# Substitutions in a minibinder against an archaeal MPN domain

The surface covered by this minibinder was a mostly helical patch on an MPN domain-containing protein from unclassified Theionarchaea, with hydrophobic side chains bordered by charged and polar ones.

Target sequence, possibly one domain of the protein: MFLNQEQFRVILLDSKKRLIRTCIVSIGSLNAATVHPRDVYRPAITYGAASLILVHNHPSGDPTPSDQDILLAQQLYMCGSILDITVSDHAIIGTEGFVCLKEQELI

Starting binder, 84 residues: QSVLERVRRAAERLRRILEEMAPGAAEVAEEAAETGDEDVVKEFVKKTAKDDEEYQQVLDILMGLYVLLLELIREEEEEEEEEQ

This is the structural model for those sequences.
Amino acid sequence: MFLNQEQFRVILLDSKKRLIRTCIVSIGSLNAATVHPRDVYRPAITYGAASLILVHNHPSGDPTPSDQDILLAQQLYMCGSILDITVSDHAIIGTEGFVCLKEQELI
Amino acid sequence: QSVLERVRRAAERLRRILEEMAPGAAEVAEEAAETGDEDVVKEFVKKTAKDDEEYQQVLDILMGLYVLLLELIREEEEEEEEEQ
Repeated sequence: MFLNQEQFRVILLDSKKRLIRTCIVSIGSLNAATVHPRDVYRPAITYGAASLILVHNHPSGDPTPSDQDILLAQQLYMCGSILDITVSDHAIIGTEGFVCLKEQELI
Repeated sequence: QSVLERVRRAAERLRRILEEMAPGAAEVAEEAAETGDEDVVKEFVKKTAKDDEEYQQVLDILMGLYVLLLELIREEEEEEEEEQ
């Protein structure tokens, strides 16, 4: 049986918005306990990212952000501001569409 | 600027934020980075934040981030020593 698990990924970008790499940060339930800022920002710093895009999916197929999704995104945005590594957006991927948290002004 | 210089600059900024936010927080995080004992950070946050859950979360995150930056600086310095 394919397990419909949440995956949290980070797309690392250089100063010209070109892809450096994509990192999988977490597989499974996504919250502050399973996605820690350290797990996002260690690779971002190591690979010299100037900015990043956060991406995760909902197994339900519904891209509507939960309160926990919004809180996690806000925490990561705060860390990025301190580190001068811009969080360009946070996309939540569903079956038929996606939601971008910064575009919707949630971060 | 090199990645290491940017990390050092971010660490200095974060240290100042921690000094303003909670006296002693920066020193506790520095101890944790040096010894590898992150329990001292957890104890400090619990004692300092008491019943303020939002303050507790923010303090824990910022101290943890400072520990990360210090670890990365040390790792880079060790790699430079090995290459000499």

The binder's helix 4 made most of the contacts, assisted by helix 1. Every substitution below was in the binder. All structures and outcomes came from computer prediction, with nothing measured in an assay.

## p.Leu65Val, p.Leu68Phe, p.Leu69Ala and p.Leu72Phe

In helix 4, Leu65 lay against target Cys79 and Leu83, Leu68 against target Arg38, Tyr41 and Arg42, Leu69 against target Leu83, and Leu72 against target Ile45. Predicted binding was far weaker than for the starting design, and the variant could not be placed reliably. Shrinking two leucines while enlarging two others probably spoiled the fit.

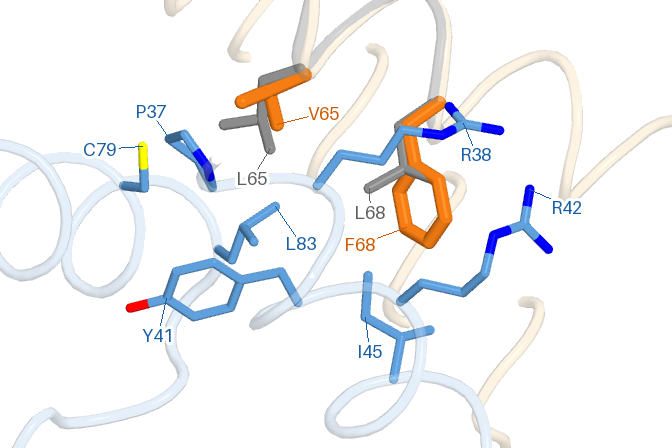
Substitutions p.Leu68Phe and p.Leu65Val laid onto the earlier pose near target Tyr41 and Cys79, with old side chains gray, new ones orange and target residues blue. These views use one predicted model apiece and draw its polar contacts as dashes; the discussion ignores those that don't recur across predictions.

## p.Ala10Tyr, p.Leu62Phe, p.Leu65Ile and p.Leu72Met

Ala10 in helix 1 met target Leu83, and Leu62 grazed target Met78 and Ile82; two leucines described above also changed. The combination was predicted to impair binding severely, leaving no dependable pose. Two new aromatic rings may have crowded the hydrophobic patch.

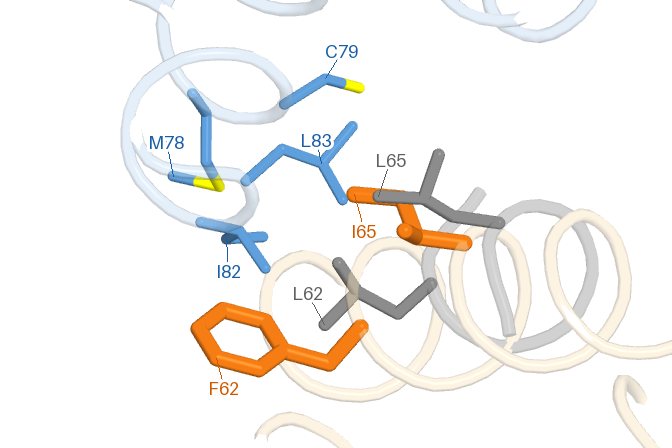
Substitutions p.Leu65Ile and p.Leu62Phe near target Met78, Cys79, Ile82 and Leu83.

## p.Ile61Leu, p.Leu65Val, p.Leu68Phe and p.Glu71Asp

Along helix 4 with Leu65 and Leu68, Ile61 contacted target Pro37 and Gln75, while Glu71 formed salt bridges with target Arg38 and Arg42. Predicted binding fell sharply, and the pose became uncertain. Aspartate keeps the charge but has less reach, one possible cause among four.

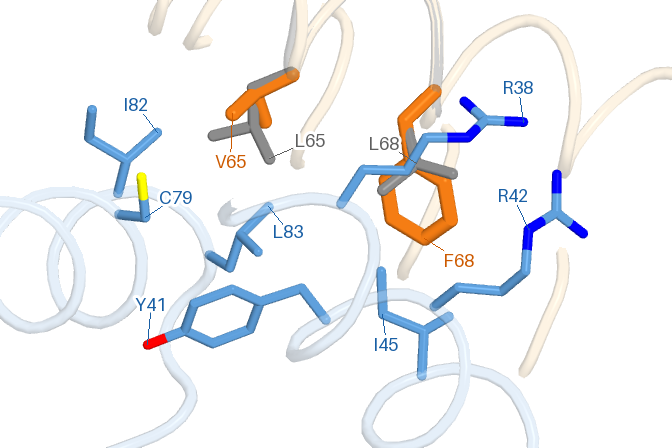
Substitutions p.Leu68Phe and p.Leu65Val laid onto the earlier pose near target Arg38, Tyr41, Arg42 and Cys79.

## p.Val3Tyr, p.Leu14Ile, p.Leu62Ser and p.Leu72Gln

In helix 1, Val3 brushed target Ile45 and Leu14 rested on target Ile82. Leu62 and Leu72 also faced hydrophobic target residues. Predicted binding was greatly reduced, with no trustworthy placement. Polar serine and glutamine may have suited these oily surroundings poorly.

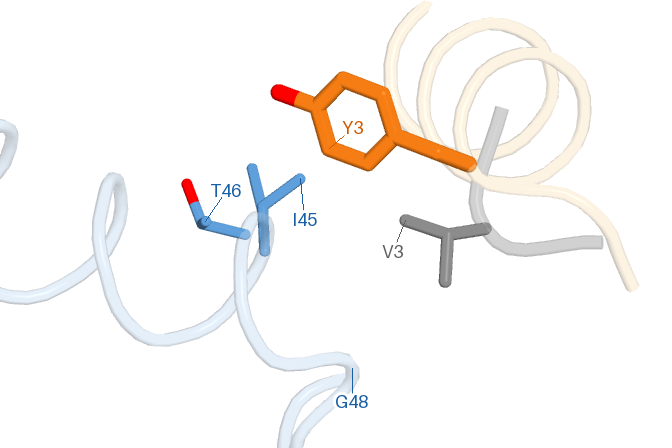
Substitution p.Val3Tyr near target Ile45, Thr46 and Gly48.

## p.Ile17Ala, p.Ile61Leu, p.Leu68Phe and p.Leu69Pro

Ile17 in helix 1 had no consistent target contact, whereas the other three belonged to helix 4's contact face. This variant was predicted to bind much more weakly and had no clear pose. Proline lacks a backbone hydrogen-bond donor and may have distorted the helix.

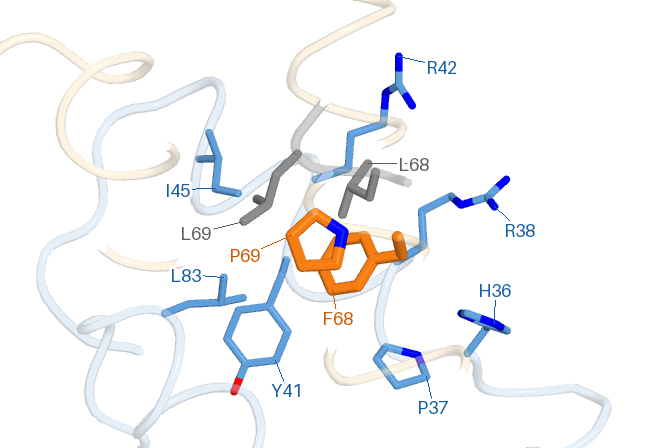
Substitutions p.Leu68Phe and p.Leu69Pro near target Arg38, Tyr41, Arg42 and Leu83.

## p.Val3Ile, p.Ala10Leu, p.Val58Leu and p.Ile61Thr

Val3 and helix 4's Val58 only skimmed target Ile45 and Met78, respectively. Ala10 met target Leu83, and Ile61 met target Pro37 and Gln75. Predicted binding was stronger, and this variant replaced the start as the best design so far.

Leu58 now nestled against target Met78, Thr61 hydrogen-bonded to target Gln75, Leu10 kept the contact with target Leu83, and Ile3 lightly touched target Ile45 and Thr46. Binder Arg13 gained a salt bridge with target Asp84, while binder Leu14 loosened from target Ile82. Fuller packing and a polar partner for the glutamine plausibly helped, though no substitution was isolated.

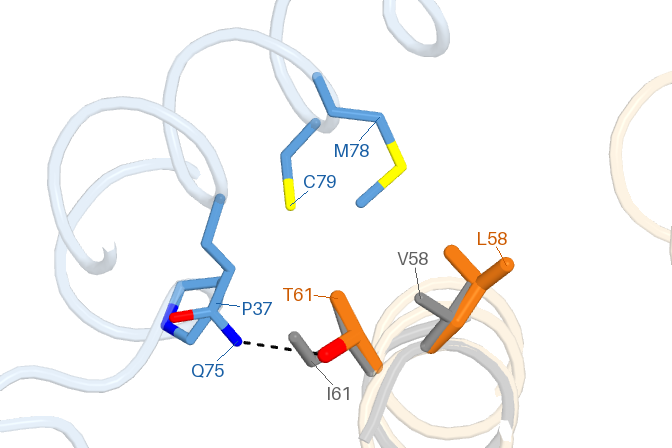
Substitutions p.Ile61Thr and p.Val58Leu near target Pro37, Gln75, Met78 and Cys79.

## p.Arg13Lys, p.Lys42Glu, p.Glu54Arg and p.Glu76Phe

Besides bridging to target Asp84, Arg13 hydrogen-bonded to the backbone of target Ile82. Binder Lys42 in helix 3, and Glu54 and Glu76 in helix 4, had no lasting target contacts. The set was predicted to improve binding and was carried forward.

Lys13 kept the hydrogen bond but not the salt bridge, Phe76 grazed target Thr46, and the other two still made no regular contact. These contacts did not explain the gain.

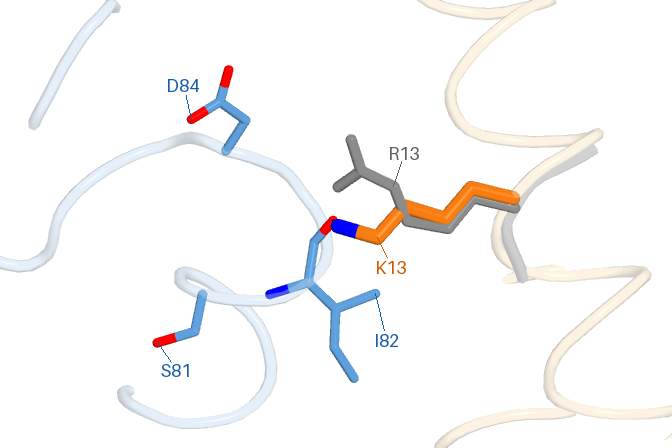
Substitution p.Arg13Lys near target Ser81, Ile82 and Asp84.

## p.Leu68Trp

Leu68 sat among target Arg38, Tyr41 and Arg42. Predicted binding was far weaker than for the best design so far.

Tryptophan kept those neighbours and added target Ile45, and binder Arg6 gained contact with target Ile85. However, binder Glu71 lost both salt bridges. The bulky ring probably disturbed the arginines' pairing with it, so extra contact did not mean a better fit.

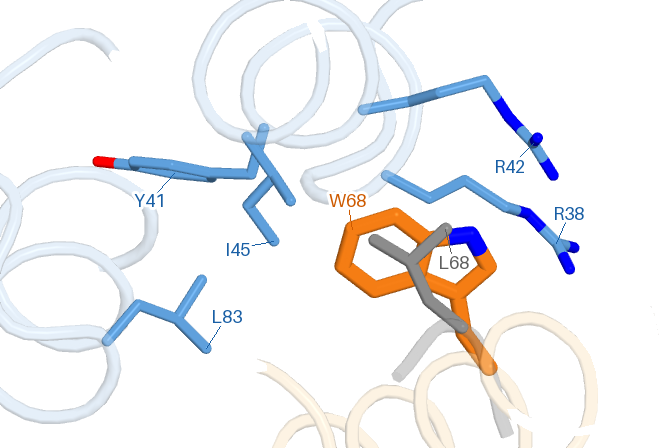
Substitution p.Leu68Trp near target Arg38, Tyr41, Arg42 and Ile45.

## p.Leu65Phe, p.Glu71Val, p.Leu72Met and p.Phe76Leu

Leu65 contacted target Cys79, Glu71 paired with both target arginines, Leu72 lay against target Arg42 and Ile45, and Phe76 brushed target Thr46. Predicted binding dropped steeply, and no reliable complex emerged. Valine cannot form salt bridges, and phenylalanine may have overfilled position 65.

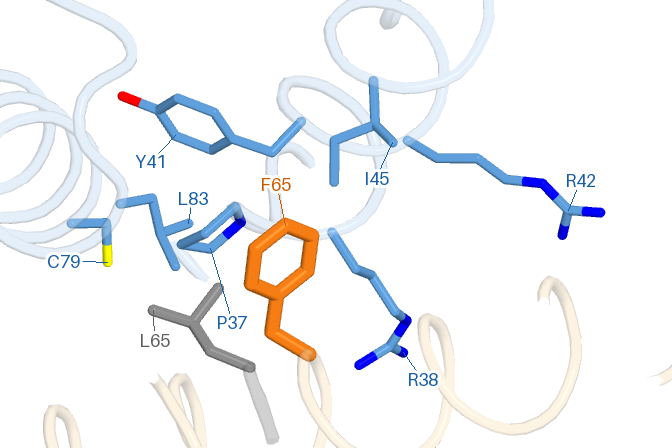
Substitution p.Leu65Phe near target Pro37, Tyr41, Cys79 and Leu83.

## p.Ile3Val, p.Lys13Tyr, p.Leu69Phe and p.Glu71Arg

Ile3 skimmed target Ile45, Thr46 and Gly48, Lys13 bonded to target Ile82's backbone, Leu69 met target Leu83, and Glu71 held the target arginines. Together the changes were predicted to impair binding greatly, and the placement was unresolved. Arginine at 71 would probably repel its predecessor's partners.

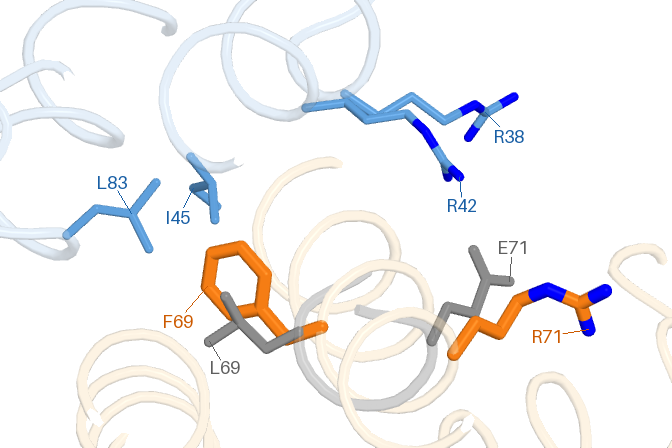
Substitutions p.Leu69Phe and p.Glu71Arg near target Arg38, Arg42, Ile45 and Leu83.

## p.Lys13Val, p.Leu14Ala, p.Leu68Phe and p.Leu69Tyr

Lys13 and, marginally, Leu14 touched target Ile82, while Leu68 and Leu69 lay against target Tyr41 and Leu83, respectively. Predicted binding was much reduced, without a credible pose. Valine cannot make lysine's side-chain hydrogen bond, and the adjacent rings may have been too bulky.

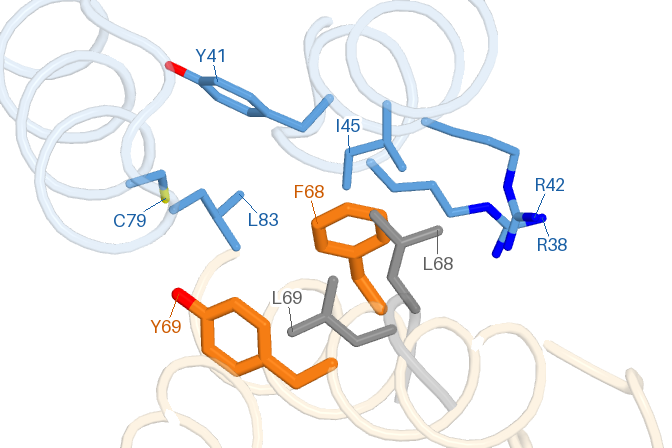
Substitutions p.Leu68Phe and p.Leu69Tyr near target Arg38, Tyr41, Arg42 and Leu83.

## p.Leu14Lys

Leu14 made only glancing contact with target Ile82. This single substitution was predicted to weaken binding drastically, and the binder's position became uncertain. So slight a contact hardly explained the loss; the leucine may have supported the binder's own core, where a charge would be costly.

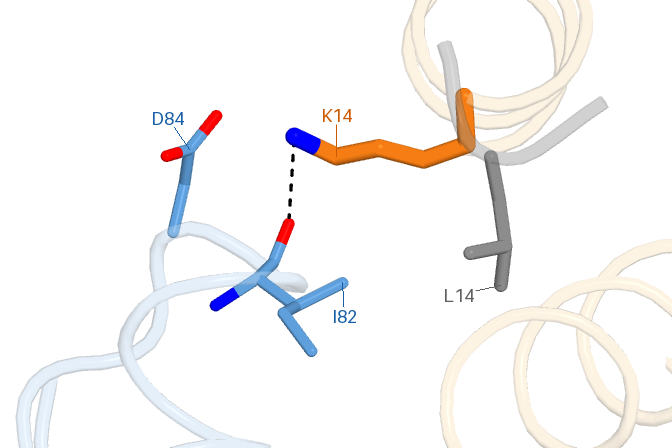
Substitution p.Leu14Lys near target Ile82 and Asp84.

## p.Leu68Tyr

Leu68 again started between target Tyr41 and the two target arginines. With tyrosine, predicted binding was far weaker and no convincing pose remained. Alongside tryptophan, this suggested too little room for an aromatic ring. The phenylalanine variants agreed, although each carried other substitutions.

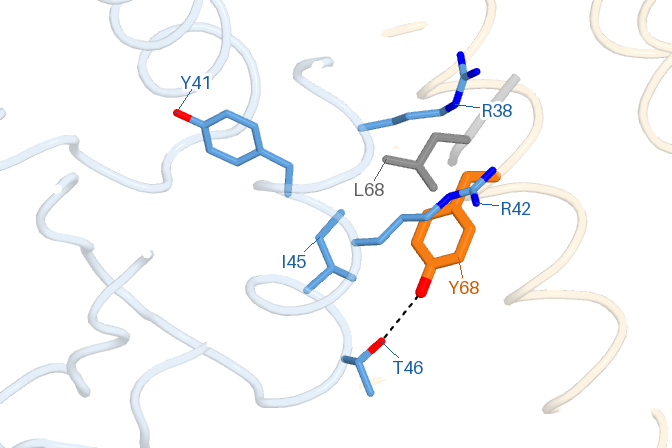
Substitution p.Leu68Tyr near target Arg38, Tyr41, Arg42 and Ile45.

## p.Arg6Gln, p.Gln57Ile, p.Gly64Phe and p.Glu75Ala

Arg6 in helix 1 hydrogen-bonded to target Asp84's backbone. In helix 4, Gln57 brushed target Gln75, Gly64 brushed target Arg38, and Glu75 formed a salt bridge with target Arg42. The predicted loss of binding was large.

Gln6 and Ala75 lost their contacts, Ile57 remained marginal, and Phe64 pressed against target Arg38. That arginine switched partners from binder Glu71 to binder Glu38. The new packing apparently could not offset the lost polar bonds.

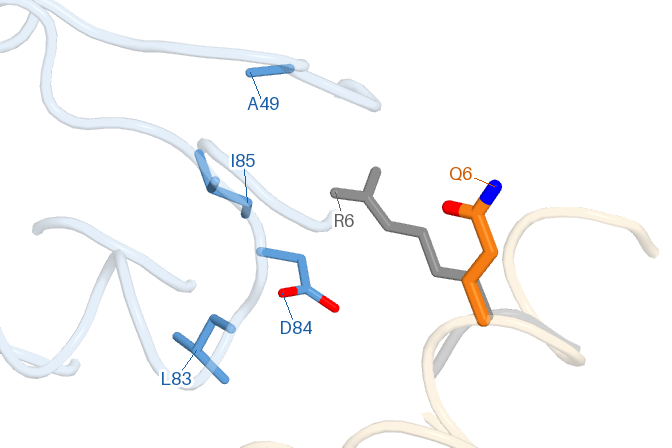
Substitution p.Arg6Gln near target Leu83, Asp84 and Ile85.

## p.Ile3Arg, p.Gln57Tyr, p.Leu62Pro and p.Glu71Leu

Ile3, Gln57 and Leu62 made light contacts, including target Thr46, Gln75 and Met78, respectively; Glu71 bridged both target arginines. Predicted binding was markedly weaker.

Arg3 hydrogen-bonded to target Thr46's backbone, Tyr57 lay against target Leu71 and Gln75, and Pro62 grazed target Ile82. Binder Leu14, Glu38 and Phe76 gained contacts with target Ile82, Arg38 and Ile45, respectively, but the binder's new Leu71 made none consistently. Losing its salt bridges and putting proline in helix 4 probably outweighed the additions.

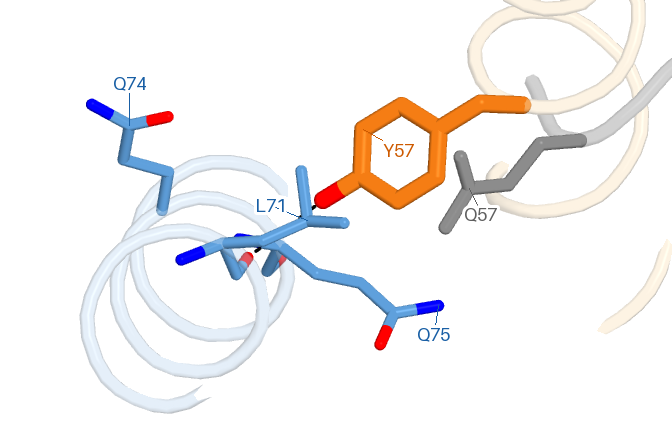
Substitution p.Gln57Tyr near target Leu71, Gln74 and Gln75.

## p.Ile73Arg

Ile73 in helix 4 had no persistent target contact. Predicted binding was improved, and the substitution was kept.

Arginine made no regular contact either, but binder Phe76 settled more firmly against target Thr46. The effect was presumably indirect, perhaps through stabilization of the helix's glutamate-rich end.

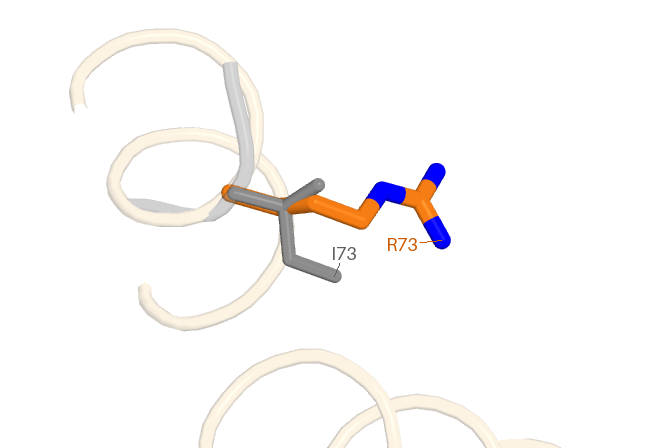
Substitution p.Ile73Arg, with no target residue close enough to be drawn.

## What this target wants from a binder

The best design overall had a confidently modelled interface and far stronger predicted binding than the start. It combined p.Val3Ile, p.Ala10Leu, p.Arg13Lys, p.Lys42Glu, p.Glu54Arg, p.Val58Leu, p.Ile61Thr, p.Ile73Arg and p.Glu76Phe.

Its sequence: QSILERVRRLAEKLRRILEEMAPGAAEVAEEAAETGDEDVVEEFVKKTAKDDERYQQLLDTLMGLYVLLLELRREFEEEEEEEQ

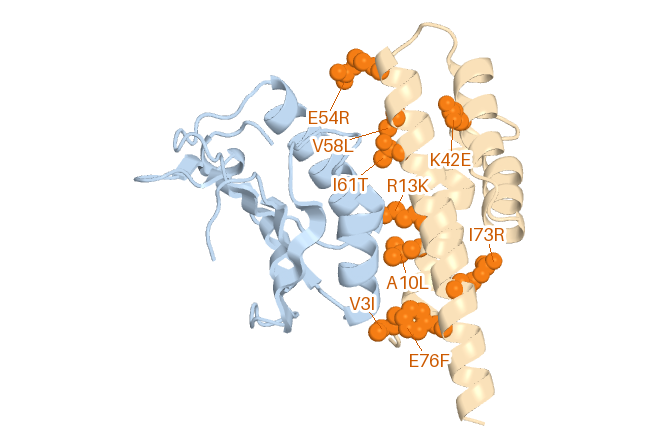
The whole final complex, with the target pale blue, the binder pale orange and side chains that differ from the start as orange spheres.

The predictions favored an aliphatic centre: binder leucines at 10, 65 and 69 around target Cys79 and Leu83, at 58 against target Met78, and at 68 and 72 along the target helix bearing Tyr41 and Ile45. Binder Phe76 extended this face to target Thr46.

Around it, they favored complementary polar groups: binder glutamates at 71 and 75 for target Arg38 and Arg42, threonine at 61 for target Gln75, and basic residues near target Asp84. In the final model, binder Arg9 and Lys13 both formed salt bridges with that aspartate, and Lys13 also bonded to target Ile82's backbone.

The clearest things to avoid, each predicted from a single substitution, were tryptophan or tyrosine at binder position 68 and lysine at 14. Removing the glutamates or placing proline in helix 4 also appeared unfavorable, but only in combination with other changes.